Target, an EthD domain-containing protein from Paracoccaceae: MSAQVSGPALTLVFLEDAMVLTRRTFADWRAVQEHFPRYKASLAPDVPAHLVEYLSFDYPDMPEATGHDWSEVVAAFVASGAEEMPLARDGAWVCRC

Starting binder, a 126-residue nanobody (VHH): QVQLQESGGGLVMTGGSLRLSCAVSGRSVYRISYAWFRQAPGKEREFVSGMFWAEGTTYSADSVKDRFTISRDKTKNTVYLQMNSLKPEDTAVYYCAAGHNIWSPNPFEESNYKYWGQGTQVTVSS

In silico complex, binder last:
């Protein structure tokens, strides 16, 4: 079993030119669109462990490019108390631990 | 990771019925959805019908919503497309596709599906 990240549900949001992780939760995609300009898509709010699984599966290039694992990045966000954290901007990874 | 294999295609007369099957194997991702797409010769691939696996909620394109039904059998790990009242314009290669559930104004866009079968031909003759 991989190391597990715990915490309240988070929302992963895809914007036209960015990926953002937020503590804010939403009832549906329209609520997400109202909050984020240039909204493209998002996942339903979900616990950190499921988001780590998704990110690791669909974005394996981030750890190779940055030297950070997705579990480390998500755990750091949860611990930080920040409302939002950009993961990618303009085609480049900007997430950090 | 996820492998999809379509079967059940073939030749059928106008007004006939056919049931396509999509056998799913490999490791499932969390919160998966499945869809059927089709591509007629010289046309772009188009959405036919889809479902969110866990919830069982289904959606169909307007052109087929009264004739085609997507369903599943969890014990056989299989997704189906029941096609009734077939017309010549339904002639196409039919693809099974899978992807993570996504919230979006266009959740059934082809780009939301990471895993694809090889397709099965359906031919509807006059």
């Amino acid at each position: 079993m991989s190391a597990q990240v715990s915490g309240p549900a988070l929302t992963l949001v895809f914007l036209e030119d960015a990926m953002v992780l937020t503590r804010r939760t939403f009832a549906d995609w329209r609520a997400v669109q109202e909050h984020f300009p240039r909204y493209k898509a998002s996942l339903a709010p979900d616990v950190p462990a499921h988001l780590v699984e998704y990110l690791s599966f669909d974005y394996p290039d981030m750890p190779e490019a940055t030297g950070h694992d997705w579990s480390e990045v998500v755990a750091a966000f949860v611990a930080s108390g920040a409302e939002e954290m950009p993961l990618a901007r303009d085609g480049a990874w900007v997430c950090r631990c | 990771q996820v492998q999809l294999q379509e079967s059940g295609g073939g030749l059928v007369m106008t007004g006939g019925s056919l049931r396509l099957s999509c056998a799913v194997s490999g490791r499932s991702v969390y919160r998966i959805s499945y869809a059927w797409f089709r591509q007629a010769p010289g046309k772009e691939r188009e959405f036919v019908s889809g479902m969110f696996w866990a919830e069982g909620t289904t959606y169909s394109a307007d052109s087929v919503k009264d004739r085609f039904t997507i369903s599943r059998d969890k014990t056989k790990n299989t997704v189906y497309l029941q096609m009734n009242s077939l017309k010549p314009e339904d002639t196409a290669v039919y693809y099974c596709a899978a992807g993570h559930n996504i919230w979006s104004p266009n959740p059934f866009e082809e780009s939301n599906y990471k895993y694809w079968g090889q397709g099965t031909q359906v031919t509807v003759s006059s």

Residues are numbered sequentially along each chain, not by an antibody scheme. All structures and outcomes here were computed, and none was measured at the bench.

The site ran from a patch around target Trp29, across the strand from Lys40 to Leu43, to a helix bearing His50, Glu53, Tyr54, Phe57 and Asp58. In the binder's CDR3, Trp103 lay against target Phe26, Ala27, Asp28, Trp29, Val32, Ala44 and Pro45, with backbone hydrogen bonds to Tyr39 and Ser42. Binder Ile102 and Ser104 rested on target Ala41, Pro105 on target Trp29, and His100 on target Tyr54. In CDR1, Val29 met target Phe57, Tyr30 met target His50, and Arg31 formed a salt bridge with target Asp46.

Each variant was built on and compared with the baseline, the best design up to that point. Edits always refer to the binder.

## Variant 1: positions 102 and 103

p.Ile102Gln + p.Trp103Leu gave a large predicted loss. The binder could no longer be placed reliably, so its new contacts were unknown. Giving up the broad tryptophan ring and putting a polar amide beside target Ala41 could both have weakened the fit.

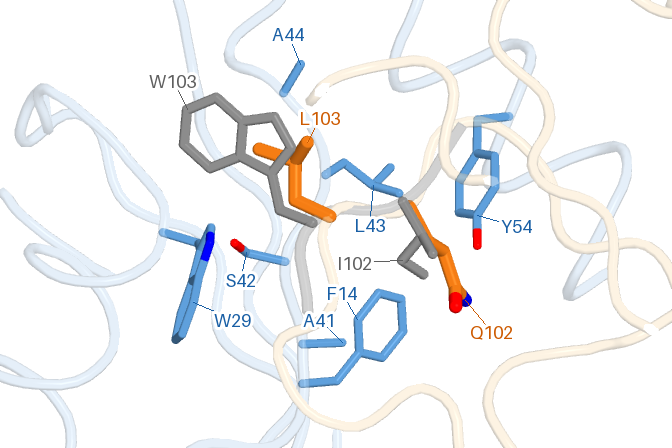
p.Ile102Gln + p.Trp103Leu near target Trp29, Ala41 and Ala44, with old side chains gray, new ones orange and target residues blue. Dashes in these pictures mark polar contacts in a single prediction; the discussion ignores those that don't recur across predictions.

## Variant 2: positions 27, 103 and 115

With p.Arg27Ser + p.Trp103Leu + p.Tyr115His, predicted binding was reduced. Leu103 kept the backbone hydrogen bonds but, of the surface tryptophan had covered, reached only target Ala44. Position 27 stayed unengaged, His115 settled against target Phe57, and binder His100 gained a hydrogen bond to target Asp58. The lost ring contacts were the likeliest cost.

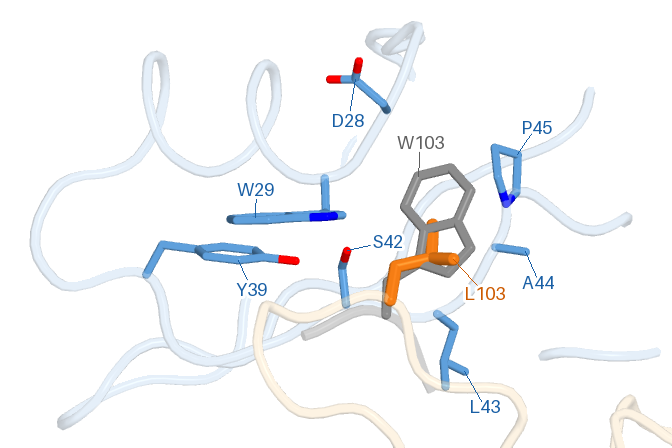
p.Trp103Leu with target Trp29, Tyr39, Ser42 and Ala44.

## Variant 3: positions 27, 100 and 104

p.Arg27Asn + p.His100Asp + p.Ser104Thr ranked lower. Asp100 still touched target Tyr54 but brought a negative charge close to target Asp58, a plausible source of repulsion. Thr104 stayed on target Ala41 and added a hydrogen bond to the target's Lys40 backbone, binder Lys114 paired with target Asp58, and position 27 remained free. The added polar contacts did not rescue the combination.

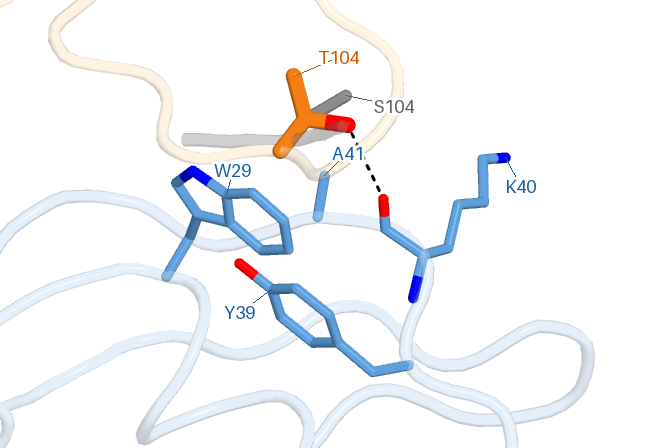
p.Ser104Thr beside target Lys40 and Ala41.

## Variant 4: positions 104 and 115

p.Ser104Asn + p.Tyr115Pro was a poorer predicted binder. Asn104 met target Ala41 as serine had, while Pro115 lost tyrosine's faint contact with target Phe57. Extra bulk at 104 or proline's restricted backbone might have strained CDR3, but the contacts did not settle the cause.

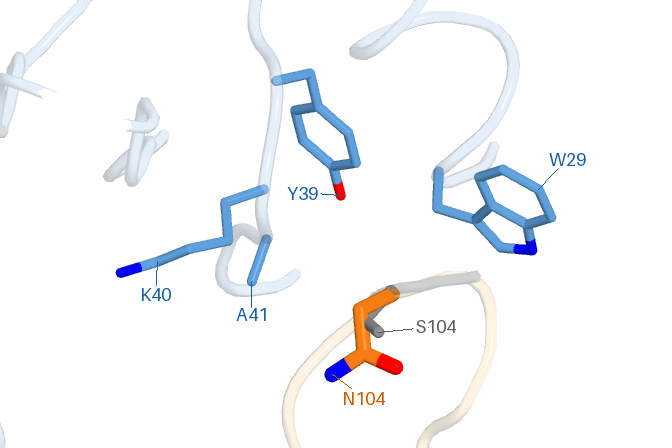
p.Ser104Asn near target Tyr39, Lys40 and Ala41.

## Variant 5: position 114

p.Lys114Arg left predicted binding essentially unchanged. Lysine had only grazed target Asp58, and arginine leaned on it more fully. Either positive side chain seemed acceptable beside this acid.

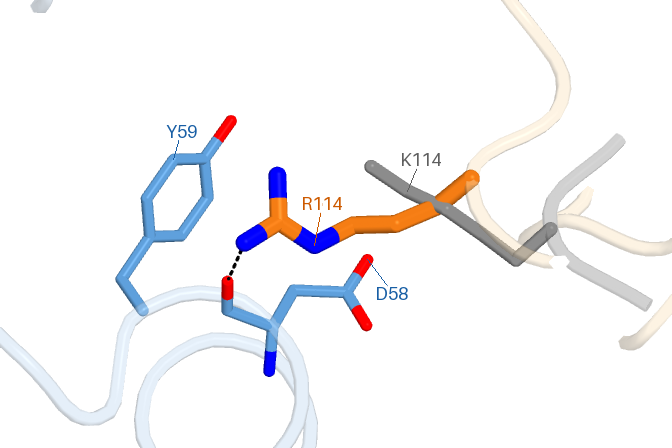
p.Lys114Arg beside target Asp58 and Tyr59.

## Variant 6: position 100

p.His100Tyr ranked level with the baseline. One aromatic ring replaced another against target Tyr54. Salt bridges appeared from binder Arg27 to target Glu53 and from binder Lys114 to target Asp58, without a net benefit.

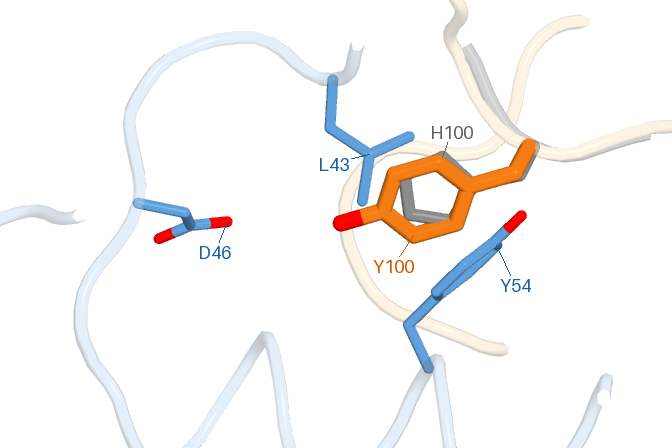
p.His100Tyr with target Leu43, Asp46 and Tyr54.

## Variant 7: positions 101 and 103

p.Asn101Val + p.Trp103Asn ranked far worse, and no dependable binding geometry emerged. Asn101 had merely brushed target Leu43, so the stronger suspect was position 103, where a small polar amide would be a poor substitute for a large ring on a mostly nonpolar patch.

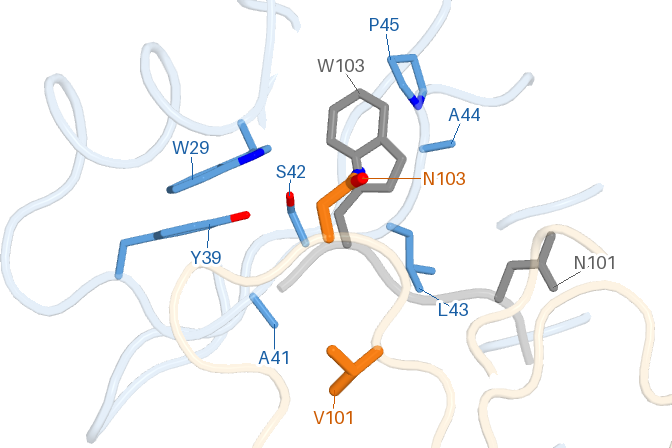
p.Asn101Val + p.Trp103Asn near target Trp29, Leu43 and Ala44.

## Variant 8: positions 30 and 100

p.Tyr30Ser + p.His100Tyr made no clear difference to predicted binding. Position 30 traded its contact with target His50 for hydrogen bonds to target Glu53. Tyr100 stayed on target Tyr54, and both it and binder Ile102 reached target Leu43. Since Tyr100 alone had been neutral, the ring at 30 appeared dispensable.

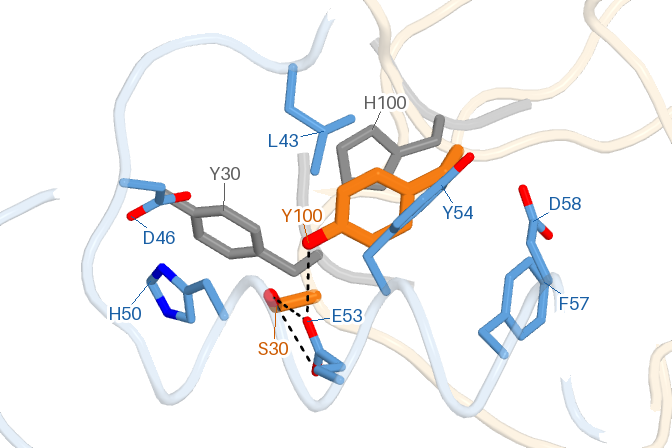
p.Tyr30Ser + p.His100Tyr with target Leu43, His50, Glu53 and Tyr54.

## Variant 9: position 28

p.Ser28Gly ranked about the same. The CDR1 serine had no consistent partner, and glycine only skimmed target Phe57, while binder Lys114 gained a hydrogen bond to the target's Asp58 backbone. In this arrangement the hydroxyl at 28 seemed to contribute little.

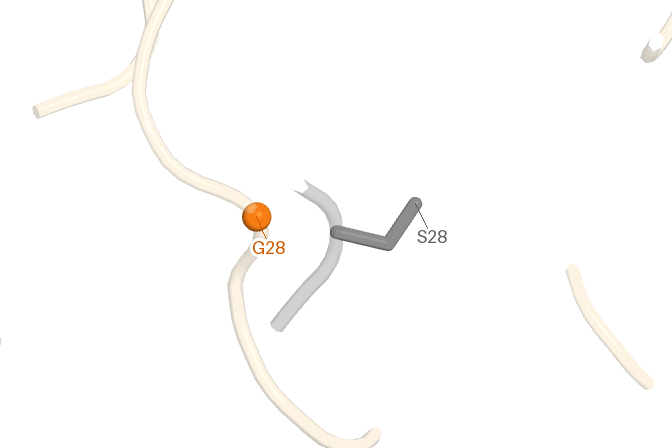
p.Ser28Gly, with no target residue near enough to draw.

## Variant 10: position 104

p.Ser104Val brought a predicted loss. Valine kept the contact with target Ala41, and binder Arg27 gained one with target Phe57, so no missing contact explained it. Threonine and asparagine had also appeared in lower-ranked variants, suggesting that this position had little room for anything larger than serine.

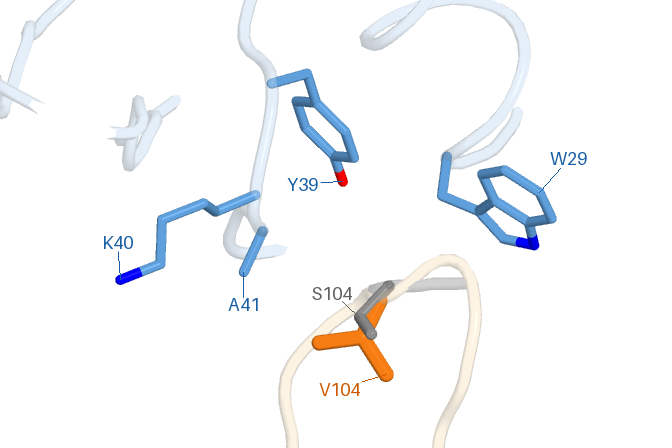
p.Ser104Val near target Trp29, Lys40 and Ala41.

## Variant 11: positions 102 and 115

After p.Ile102Val + p.Tyr115Phe, predicted binding held steady. The shorter Val102 left target Ala41 and lightly touched Ser42 and Leu43, while Phe115 made firmer contact with target Phe57. Either both edits were minor or their effects cancelled.

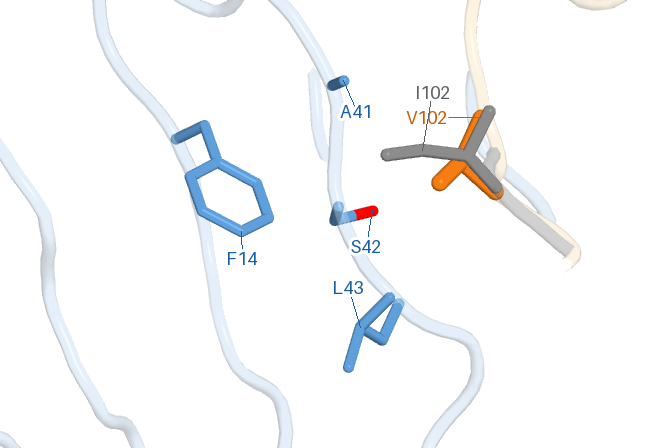
p.Ile102Val beside target Ala41, Ser42 and Leu43.

## Variant 12: positions 103, 114 and 115

p.Trp103Phe + p.Lys114Thr + p.Tyr115Ser was a much poorer predicted binder, and its placement was too uncertain to assign contacts. Lys114 and Tyr115 had been at the fringe, near target Asp58 and Phe57. Phenylalanine's smaller ring may have failed to span the patch that tryptophan covered, though the other edits could have contributed.

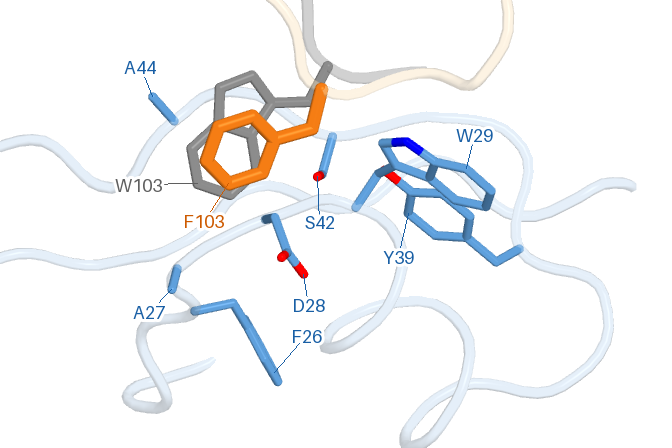
p.Trp103Phe with target Phe26, Trp29, Tyr39 and Ala44.

## Variant 13: positions 32 and 101

p.Ile32Ser + p.Asn101Trp ranked higher and became the baseline. Position 32 in CDR1 had no regular target contact before or after, and Trp101 only brushed target Leu43, as asparagine had. Binder Arg27 gained contact with target Phe57, while binder Arg31 lost its salt bridge to target Asp46. These contacts did not explain the gain, which may have come from a change in loop shape.

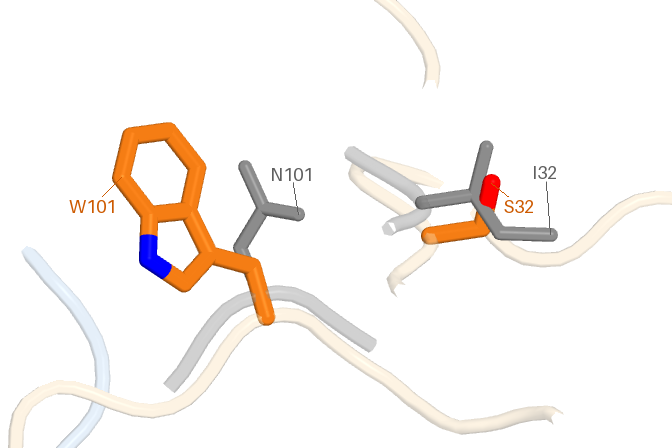
p.Ile32Ser + p.Asn101Trp, with no target residue close enough to show.

## Variant 14: positions 30 and 104

Predicted binding was reduced by p.Tyr30Trp + p.Ser104His. Trp30 stayed against target His50 but lost tyrosine's hydrogen bond to it, instead touching and hydrogen bonding to target Glu53. Binder Arg31 regained target Asp46. His104 still met target Ala41, and its bulk fitted the earlier suspicion of crowding, although it was not tested alone.

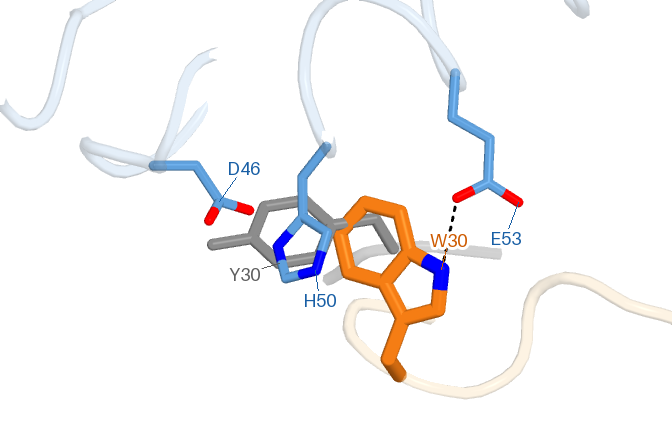
p.Tyr30Trp near target Asp46, His50 and Glu53, with the old binder laid onto the new pose.

## Variant 15: position 33

p.Ser33Leu ranked worse. Neither side chain engaged the target, and the contacts that appeared, binder Arg31 with target Asp46 and binder Trp101 with target Ala44, offered no explanation. Leucine may have disturbed the binder's own packing at the base of CDR1.

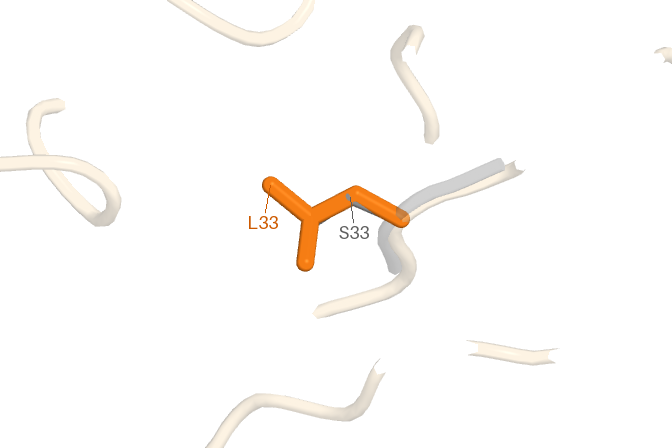
p.Ser33Leu, with no target residue within drawing range.

## Variant 16: positions 30, 102 and 115

p.Tyr30Asn + p.Ile102Ser + p.Tyr115Phe produced a predicted gain, and all three edits were carried forward. Where isoleucine had rested on target Ala41, Ser102 lay along Leu43 and Ala44, pairing its backbone with that of target Ser42 and hydrogen bonding to the Ala44 backbone. Asn30 let go of target His50, and Phe115 lost the hydrogen bond tyrosine had made to target Asp58 in the baseline.

The surroundings shifted too. Binder Phe52 in CDR2 reached target Trp29, and binder Arg31 reached target Leu43. Binder His100 left target Leu43 and gained a backbone hydrogen bond with target Tyr54, while Trp103 lost its bond to target Tyr39. Closer pairing with the strand was a plausible reason for the gain, but no edit was isolated.

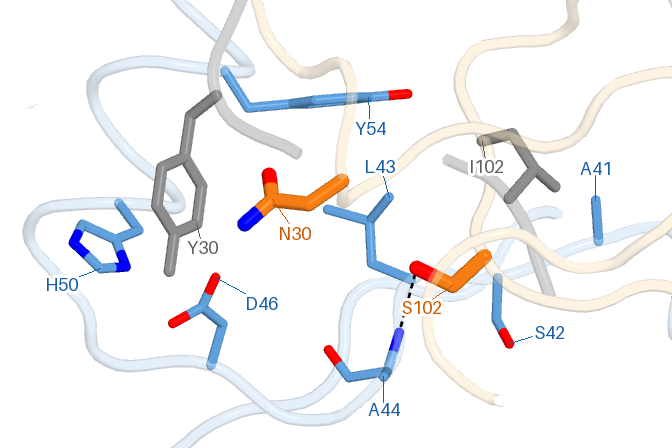
p.Tyr30Asn + p.Ile102Ser with target Ser42, Leu43, Ala44 and His50.

## Variant 17: position 31

p.Arg31Phe improved predicted binding and set the next baseline. Arginine had touched target Leu43 and formed salt bridges with Asp46 and Glu53. Phenylalanine gave up both bridges and nestled against target Leu43, His50 and Tyr54, while binder Arg27 also reached Tyr54. Exposed salt bridges often yield little because their charges must shed water, and a neutral side chain may have suited this partly nonpolar spot better.

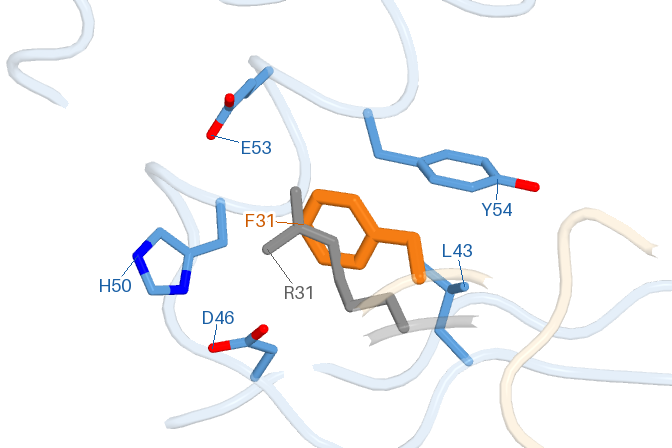
p.Arg31Phe among target Leu43, Asp46, His50, Glu53 and Tyr54.

## Variant 18: position 31

p.Phe31Ser was a better predicted binder and replaced the baseline. Serine kept only the contact with target Tyr54, but binder Ser28 now sat against target His50 and hydrogen bonded to both it and Asp46. The small residue probably let CDR1 settle closer to the helix. Phenylalanine's earlier advantage may therefore have owed more to removing arginine than to adding a ring.

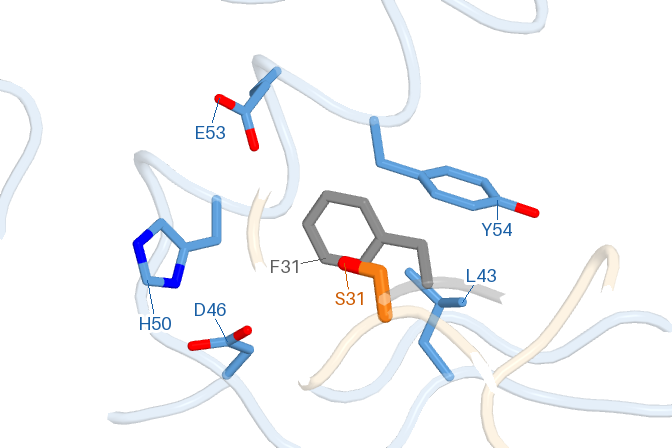
p.Phe31Ser near target Asp46, His50 and Tyr54.

## Variant 19: positions 28 and 103

p.Ser28Lys + p.Trp103Lys ranked far lower, with no trustworthy model of the complex. The edits removed the hydroxyl that had been bonding near target Asp46 and His50, along with the ring covering the patch around target Trp29. Lysine would fit poorly in either role, and their shares of the loss could not be separated.

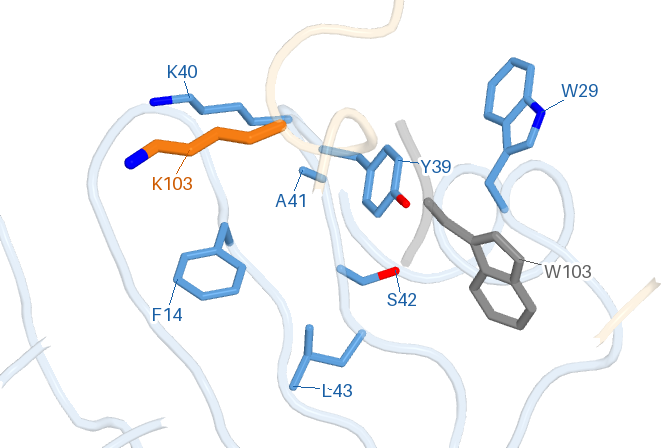
p.Trp103Lys near target Trp29, Tyr39 and Ser42, with the variant laid onto the earlier design's pose.

## The resulting design

Variant 18 was the best overall: QVQLQESGGGLVMTGGSLRLSCAVSGRSVNSSSYAWFRQAPGKEREFVSGMFWAEGTTYSADSVKDRFTISRDKTKNTVYLQMNSLKPEDTAVYYCAAGHWSWSPNPFEESNYKFWGQGTQVTVSS

It carried p.Tyr30Asn + p.Arg31Ser + p.Ile32Ser + p.Asn101Trp + p.Ile102Ser + p.Tyr115Phe and ranked far higher than the start, with a confidently predicted interface. By then binder Trp101 lay against target Phe14, Lys40 and Ala41, and binder Arg27 and Lys114 both formed salt bridges with target Asp58.

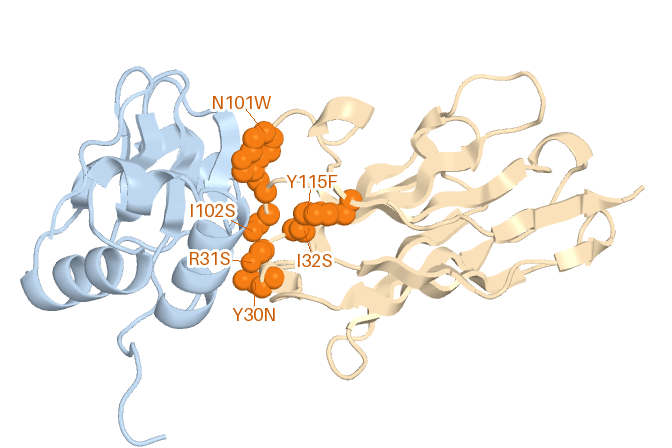
The whole final complex, with the target pale blue, the binder pale orange and side chains that differ from the start as orange spheres.

## What this target wants

Above all, the predictions favored tryptophan at binder position 103, spread between target Trp29 and Ala44 and supported by Phe52 and Pro105 on that same target tryptophan. Every variant replacing it ranked lower, usually far lower, although each carried other edits. Around it they favored serine at 102, paired with the target strand, and serine at 104. Tryptophan at 101 belonged to this arrangement but was never tested alone.

Along the target helix, they favored a small, neutral residue at 31, with Ser28 available to hydrogen bond to target Asp46 and His50. Histidine or tyrosine served at 100 against target Tyr54, and lysine or arginine at 114 beside target Asp58.

The predictions argued against replacing Trp103, enlarging Ser104 or putting leucine at 33, and more tentatively against an acid at 100. Extra salt bridges did not reliably help, and close fit of the loops appeared to matter more.